Side-chain swaps in a minibinder against Runella TonB

The surface that the binder covered on TonB from Runella had two parts: an extended, mostly loop segment bearing a proline and two phenylalanines, and a set of strands displaying tryptophan, methionine, histidine and basic side chains. The binder was a helical miniprotein of 68 residues. All structures and binding effects described here were computed, and only experiments could confirm them.

Target sequence, possibly one domain of the protein: MKLLQWKWCGIALCFFVSLSVVAQNNTSREPVFSFVEQPPSFKGGKDSLSLFLRKHFVNPEAAKSANVNCKVMVKFIVEPTGQLSDIELAWSAGHGCDEESLRVVKLFPPWEPGRQSGKAVRVRVHLTLNYPFQ

Starting binder sequence: SLKTLIKSVIFETLLTIEVIKDNIKELEKVRKEGKDKEKEKEIIKQIFKAIFINKIHLKILYYALRNA

Predicted complex (target, then binder):
């Protein structure tokens, strides 16, 4: 009886450990899409995105002193959870706009994830930020 | 205006080139990590879609520049 019970515990433990490790490790290795049937979106749509950007952006003193408009492109991955990863600068404008753009994107709440064939997938988004916001 | 159209199409072309570059990097990663044929096929489809979009952009740009 004790040997049989020990054998069943060992099998169950190995099964749970293997399943958990596979599920945890495969998420970051999934492909990143650029074109999907349902694109990711900021919750509330473009109007809510514009309000968020206007509320949180602080016009850099260097851009203000130089009297320049900035055009920055930030790229990031929207994960199936809606969390953002791999936040990078794609196009620079300088004048402090780059740093501010990255800061504001890092403040984003979770996005609606993109979907392909009904499944939430990783999608790369390229976001252009034109300063000042109106 | 024709000048505004040219600037817009140049921007869209450059953005689409960024998409192609990102997908080529992803393809290289998938091929290096252990060939998953379904992942490769999907990434190749993404690259092909972006190339087709840019072919349209370049045709528009060519005509616009000739008439500028």
């Amino acid at each position: 009886m004790k040997l049989l019970q020990w054998k069943w515990c060992g099998i169950a433990l190995c099964f749970f450990v293997s399943l958990s490790v596979v599920a945890q490790n495969n998420t970051s290795r999934e492909p990143v899409f650029s074109f999907v049937e349902q694109p990711p979106s900021f919750k509330g749509g473009k109007d809510s995105l514009s309000l968020f950007l206007r509320k949180h952006f602080v016009n850099p003193e260097a851009a203000k002193s130089a009297n320049v408009n900035c055009k920055v492109m930030v790229k990031f991955i929207v994960e199936p959870t809606g969390q953002l990863s791999d936040i990078e600068l794609a196009w620079s404008a300088g004048h402090g706009c780059d740093e501010e753009s990255l800061r504001v994107v890092k403040l984003f709440p979770p996005w609606e994830p993109g979907r392909q064939s009904g499944k939430a997938v990783r999608v790369r988004v390229h976001l252009t930020l034109n300063y000042p916001f109106q | 205006s024709l000048k505004t159209l040219i600037k817009s199409v140049i921007f869209e072309t450059l953005l689409t080139i960024e998409v192609i570059k990102d997908n080529i990097k992803e393809l290289e990663k998938v091929r290096k990590e252990g060939k998953d044929k379904e992942k490769e096929k999907e990434i190749i489809k993404q690259i092909f879609k972006a190339i087709f979009i840019n072919k349209i952009h370049l045709k528009i740009l060519y005509y616009a520049l000739r008439n500028a």

Binder helix 1 lay across the target's strands, meeting K71, M73, K75, W91, R124, H126 and T128, and also reached target S34 and F35. Helix 2 followed the target segment from R29 to F35. Each candidate was made from the working design, the best so far, and compared with it. Swaps always refer to binder residues.

The first candidate, Q46I, replaced a helix 2 glutamine that rested on target F33 and F35 and hydrogen-bonded to the backbone of S34 and F35. The swap was predicted to be severely damaging, and no reliable bound arrangement emerged. Isoleucine can lie against aromatic rings but has no side-chain amide, so the loss of those hydrogen bonds was a likely cause.

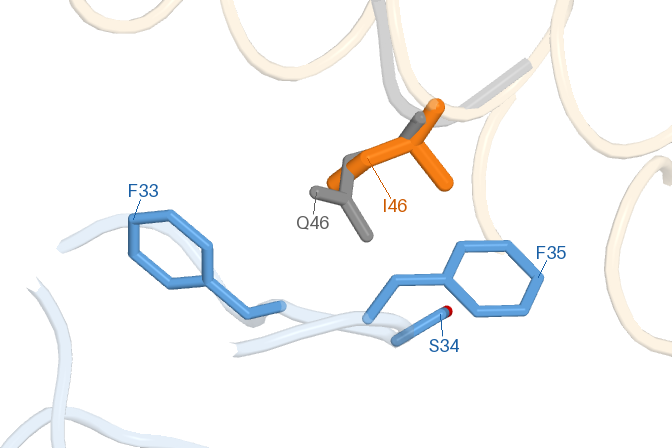
Q46I, overlaid on the earlier design's pose, beside target F33, S34 and F35, with the old side chain gray, the new one orange and target residues blue. Each close-up shows one of several predicted models, with close polar atoms joined by dashes; some don't hold up in repeat predictions, and the text doesn't count them.

F11M changed a helix 1 phenylalanine that sat against target K71, M73, W91 and T128. It was predicted to be tolerated, with no clear gain, and was not kept. The methionine reached only K71 and W91, while binder K25 came near the like charge of target K75. A flexible hydrophobic chain apparently covered enough of the patch in this design.

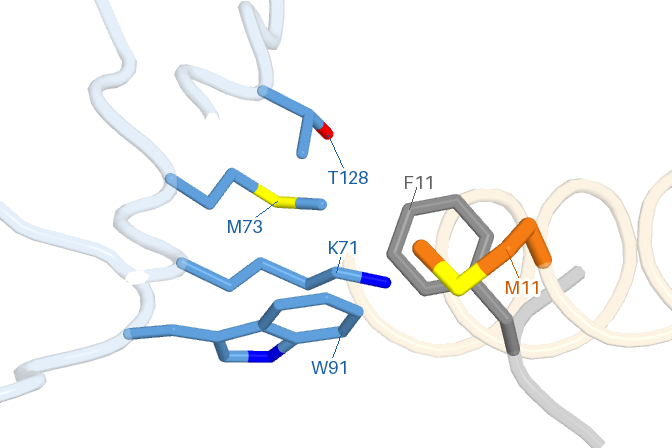
F11M beside target K71, M73, W91 and T128.

In V19L+K29F, both on helix 1, the valine had touched target F35 and the lysine had no lasting target contact. The pair was predicted to be very damaging, and the binder could not be placed with confidence. Leucine may have crowded F35, or the added aromatic ring may have been unsuitable; the two effects could not be separated.

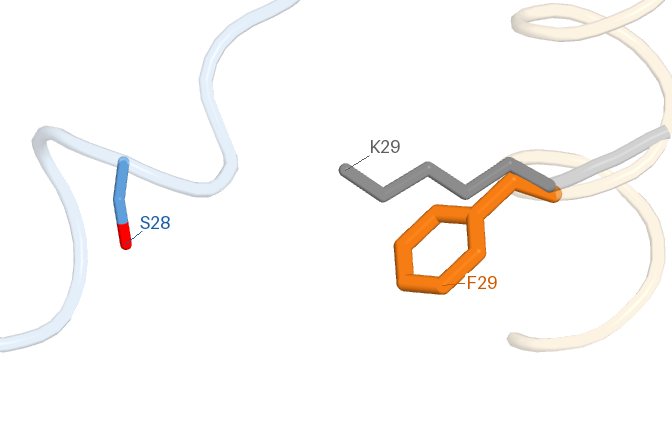
K29F near target S28, overlaid on the earlier design's pose.

F11K returned to the phenylalanine lying on target K71, M73, W91 and T128. The prediction was that this swap would be damaging. It yielded no dependable pose, plausibly because it put a positive charge on a largely nonpolar patch and beside the target's own K71.

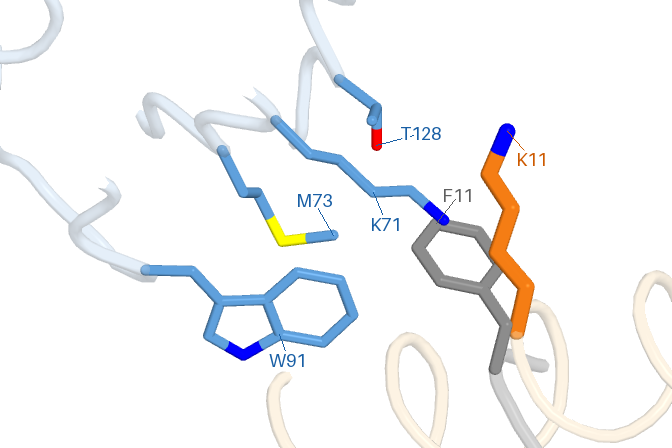
F11K with target K71, M73, W91 and T128.

L14I exchanged the helix 1 leucine resting on target W91 for its isomer. Conservative as it was, the swap was predicted to be damaging. Isoleucine still touched W91, but binder E18 no longer did. Branching closer to the backbone probably altered how the helix fitted around the tryptophan.

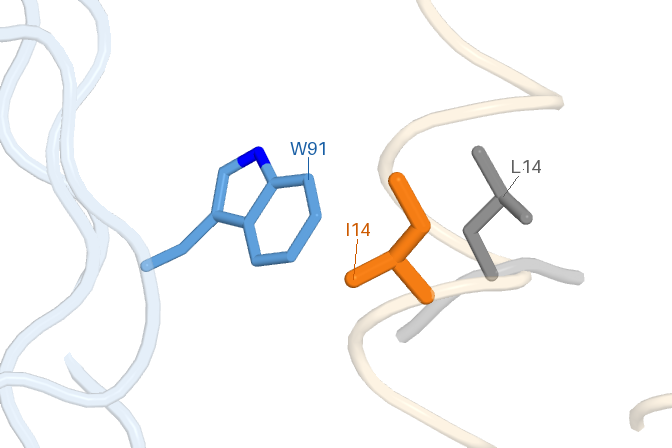
L14I next to target W91.

L14F+E18F replaced both that leucine and the glutamate one turn along, which also leaned on target W91. Together the swaps were predicted to be highly damaging, leaving the binding position uncertain. Two rigid rings may have been too bulky around the tryptophan, although neither swap was examined alone.

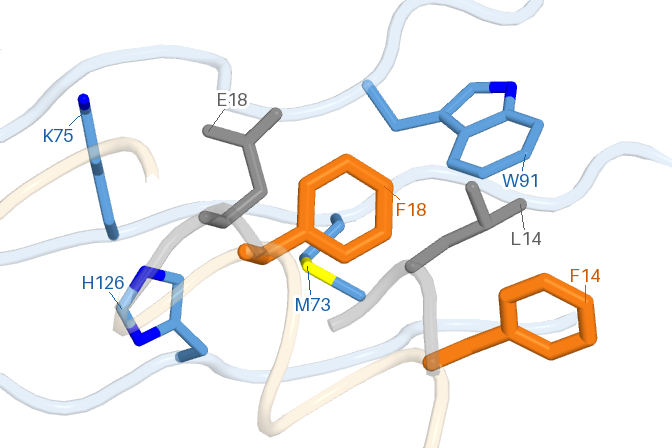
L14F+E18F among target M73, K75, W91 and H126.

L15F+D22N altered two other helix 1 residues. The leucine had touched target M73, while the aspartate had formed a salt bridge with target K75, hydrogen-bonded to H126 and lain against R124. A strongly damaging effect was predicted, with no credible pose. Removing a negative charge from these basic surroundings was a plausible cause, but the larger ring at position 15 could also have contributed.

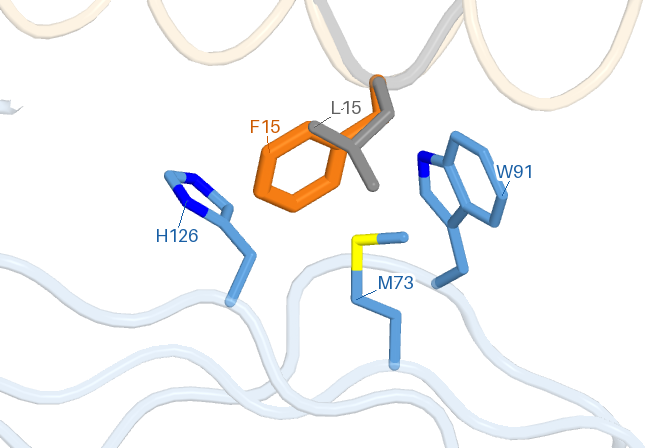
L15F with target M73, W91 and H126, overlaid on the earlier design's pose.

Q46V+A50M changed the glutamine bonded to the backbone of target S34 and F35, along with an alanine that lay against F35. This candidate was predicted to be severely damaging and gave no trustworthy complex. Valine, like isoleucine, could not supply the amide's hydrogen bonds, and methionine may have needed more room than the alanine site offered.

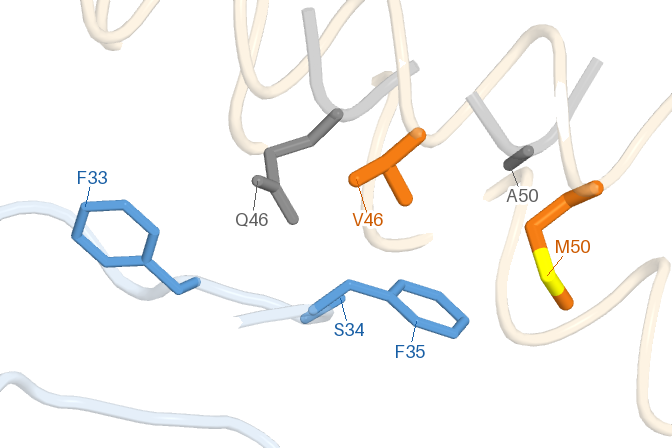
Q46V+A50M beside target F33, S34 and F35.

K39T+Q46T paired another replacement of that glutamine with a swap of the helix 2 lysine that hydrogen-bonded to the backbone of target R29 and touched P31. The combination was predicted to be damaging. The threonines touched target P31 and F35, respectively, but made none of the former hydrogen bonds. The binder shifted: its E26 bonded to the backbone of target V32, while its V19, A50 and I53 left F35. Threonine, though polar, was probably too short at one or both sites.

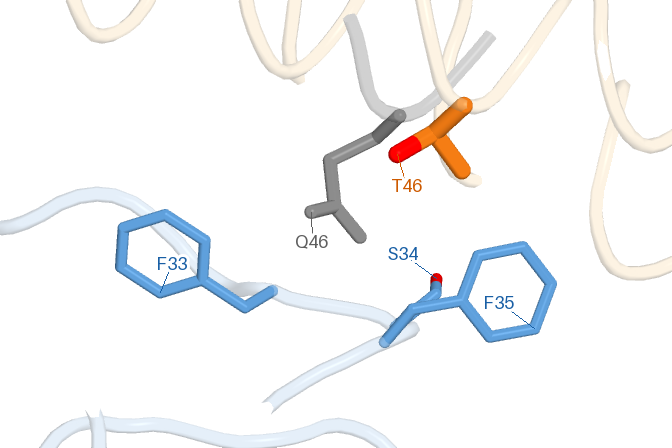
Q46T beside target F33, S34 and F35.

L2Q lay near the start of helix 1, where the leucine had no persistent contact with the target. It was predicted to be advantageous, and this candidate became the working design. The glutamine made no steady contact either, and the only addition was binder K25 approaching the like-charged target K75. The contacts did not explain the gain, though a polar residue may better suit a position exposed to water.

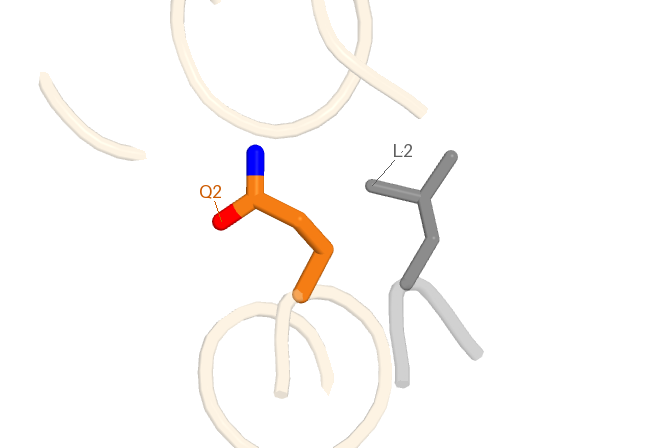
L2Q, with no target residue close enough to be drawn.

Q46N+A50G shortened both the glutamine that engaged target F33, S34 and F35 and the alanine against F35. The predicted effect was heavily damaging. Asparagine touched target S34 and bonded to its backbone, but glycine only grazed F35. In the shifted pose, binder E18 met target M73 and binder V19 met H126, while binder F11 lost K71, M73 and W91. The shorter side chains seemed unable to hold the original alignment, and glycine may also have weakened the helix.

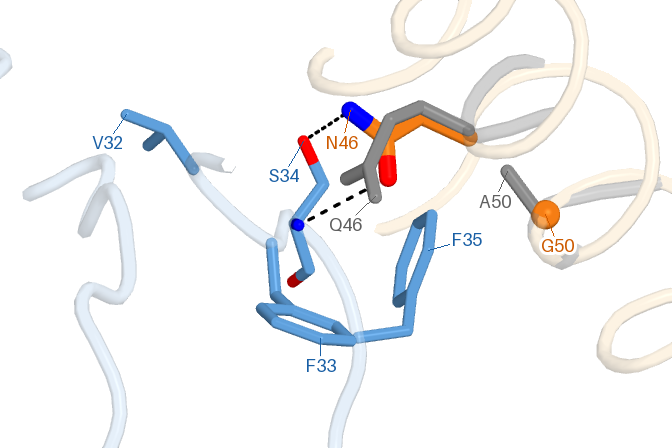
Q46N+A50G with target V32, F33, S34 and F35, the old binder overlaid on the new pose.

Q46N was then made alone, keeping the amide that had bonded to the target backbone but removing one methylene group. This too was predicted to be severely damaging, and no convincing pose was found. The glycine was therefore not required for a large loss, and glutamine's reach appeared to matter as well as its hydrogen-bonding ability.

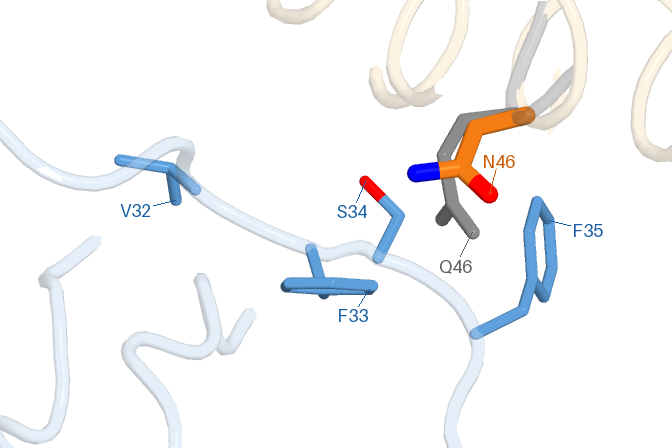
Q46N with target V32, F33, S34 and F35, overlaid on the earlier design's pose.

E42L replaced a helix 2 glutamate lying against target F33. The swap was predicted to be advantageous and joined L2Q in the working design. Leucine touched both P31 and F33, nonpolar rings that probably suited it better than they did a carboxylate. Binder Q46 exchanged its bond to the backbone of target F35 for one to V32, binder E26 stopped touching V32, and binder K25 moved away from target K75.

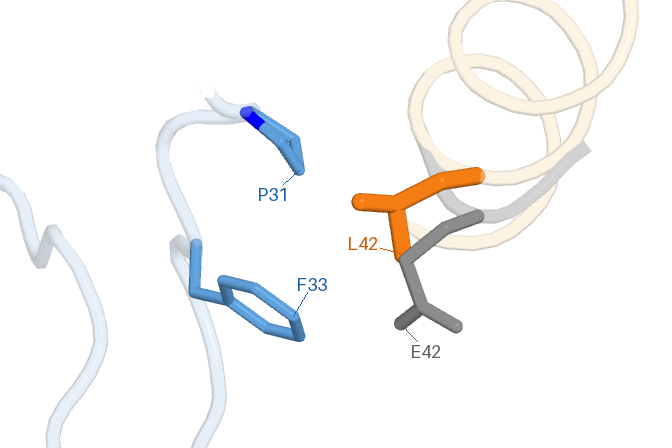
E42L beside target P31 and F33.

E18N changed the helix 1 glutamate, which in this working design both rested on target W91 and hydrogen-bonded to it. A large damaging effect was predicted. Asparagine bonded instead to target K75 and H126, binder D22 lost its own bond to H126, and binder Q46 switched back from target V32 to F35. The shorter, neutral residue appeared to abandon the tryptophan and compete for the aspartate's partners, so its new hydrogen bonds brought no net benefit.

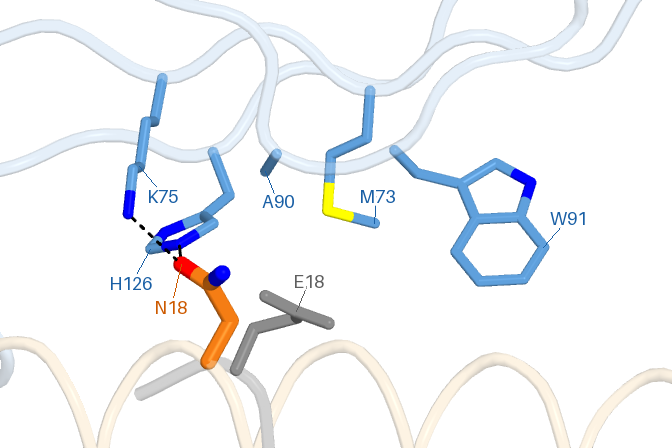
E18N among target M73, K75, A90, W91 and H126.

L15K+K29R combined swaps of the leucine on target M73 and the helix 1 lysine that lacked a steady partner. This pair was predicted to be advantageous, and both swaps entered the working design. Binder K15 still touched M73, presumably through its hydrocarbon stem, and the new arginine bonded to the backbone of target E30, though near the positive target R122. Binder E26 gained a bond to the backbone of target V32 as binder Q46 lost its own. Binder D22 settled against target K75, binder K25 again approached that lysine, and binder F11 left M73. The added bond to E30 may have helped, but neither swap could be credited alone.

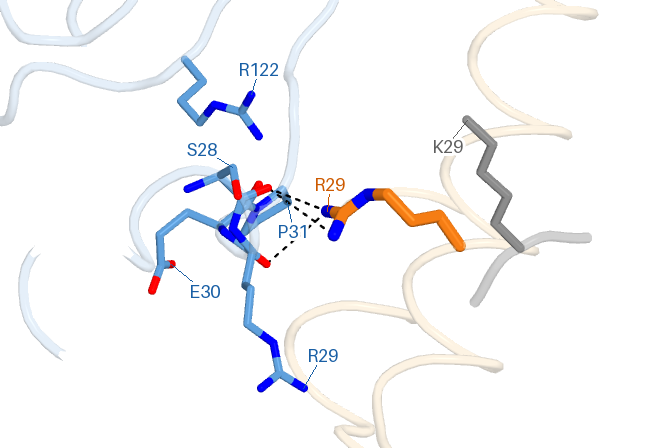
Binder K29R near target S28, R29, E30, P31 and R122.

F52K replaced a helix 2 phenylalanine that had no stable target contact. It was predicted to be tolerated, without benefit, and was not retained. Lysine likewise found no partner, and although binder I43 lost contact with target P31, position 52 seemed to contribute little to the interface.

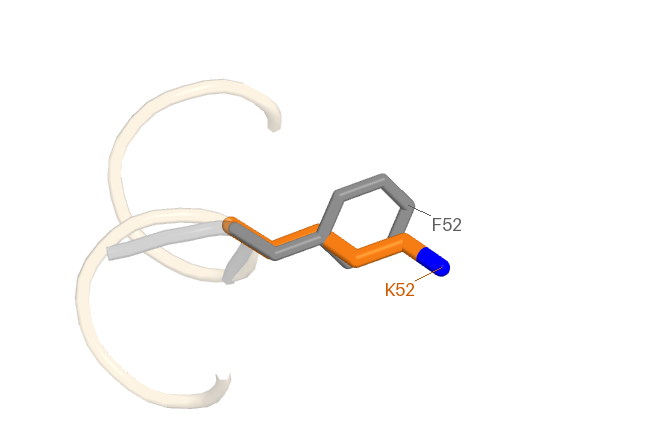
F52K, with no target residue near enough to be shown.

F11M was tried again in the updated working design, where the phenylalanine touched target K71, W91 and T128. This time it was predicted to be damaging. Methionine kept K71 and W91 but missed T128, and binder I43 left target P31. The contacts did not clearly explain the difference from the earlier result, but the ring's value evidently depended on the rest of the binder.

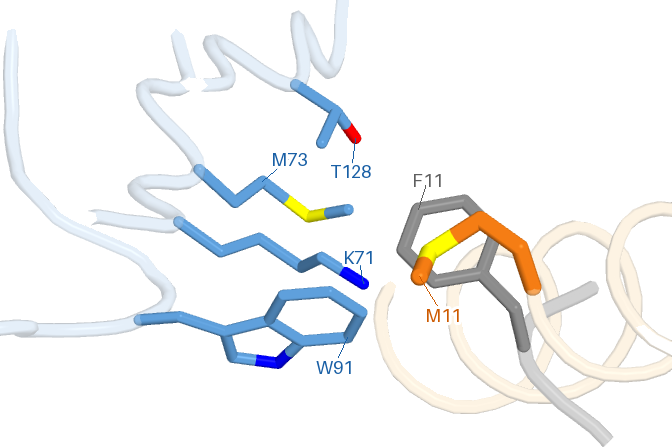
F11M in the updated design, beside target K71, M73, W91 and T128.

K7E+F11M added a charge reversal at a helix 1 lysine with no regular target contact to the same replacement of the ring on target K71, W91 and T128. The candidate was predicted to be damaging as well. Glutamate found no partner, and methionine again reached only K71 and W91. Binder R29 moved away from target E30 and R122, and binder I43 from P31. F11M alone could have accounted for the decline, and K7E did not rescue it.

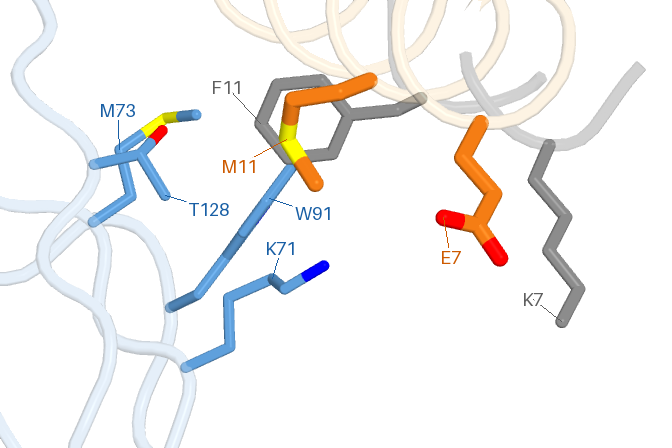
K7E+F11M with target K71, M73, W91 and T128.

K35G removed a lysine side chain in the binder's loop that had not engaged the target. The swap was predicted to be tolerated, with essentially no change, and was left out. Glycine made no steady contact either, consistent with a connecting loop that could accept a flexible residue.

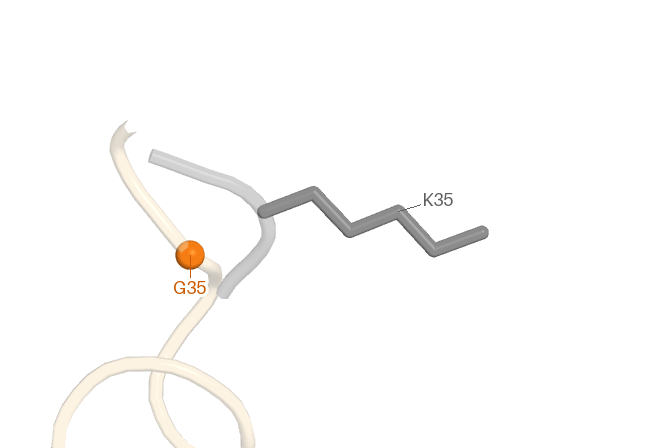
K35G, with no target residue within drawing range.

The best design overall carried L2Q+L15K+K29R+E42L. It was predicted to bind far better than the starting design, and its interface was modelled with confidence.

Final binder sequence: SQKTLIKSVIFETLKTIEVIKDNIKELERVRKEGKDKEKEKLIIKQIFKAIFINKIHLKILYYALRNA

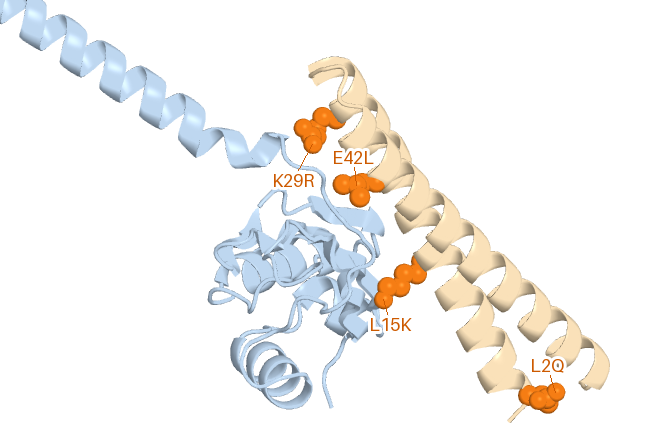
The final complex, with the target pale blue, the binder pale orange and the side chains that differ from the start as orange spheres.

On helix 2, the predictions favored glutamine at binder position 46, long enough to lie on target F33 and F35 and polar enough to bond to the backbone; every shorter or nonpolar replacement tried fared worse. They also favored leucine at 42, against F33. Binder V19, K49, A50 and I53 surrounded target F35, and binder K39 bonded to the backbone of target R29. Candidates that altered V19, A50 or K39 declined, though always with a second swap present.

On helix 1, the predictions favored phenylalanine at 11, leucine at 14 and glutamate at 18 around target W91. Aspartate at 22 complemented target K75 and H126, and lysine at 15 with arginine at 29 was favored as a pair. Away from the interface, glutamine was preferred to leucine at 2, while the swaps at 35 and 52 made little difference. The modelled results argued against a positive charge at 11, isoleucine at 14, a short neutral amide at 18, paired aromatic rings at 14 and 18, and giving up the glutamine at 46.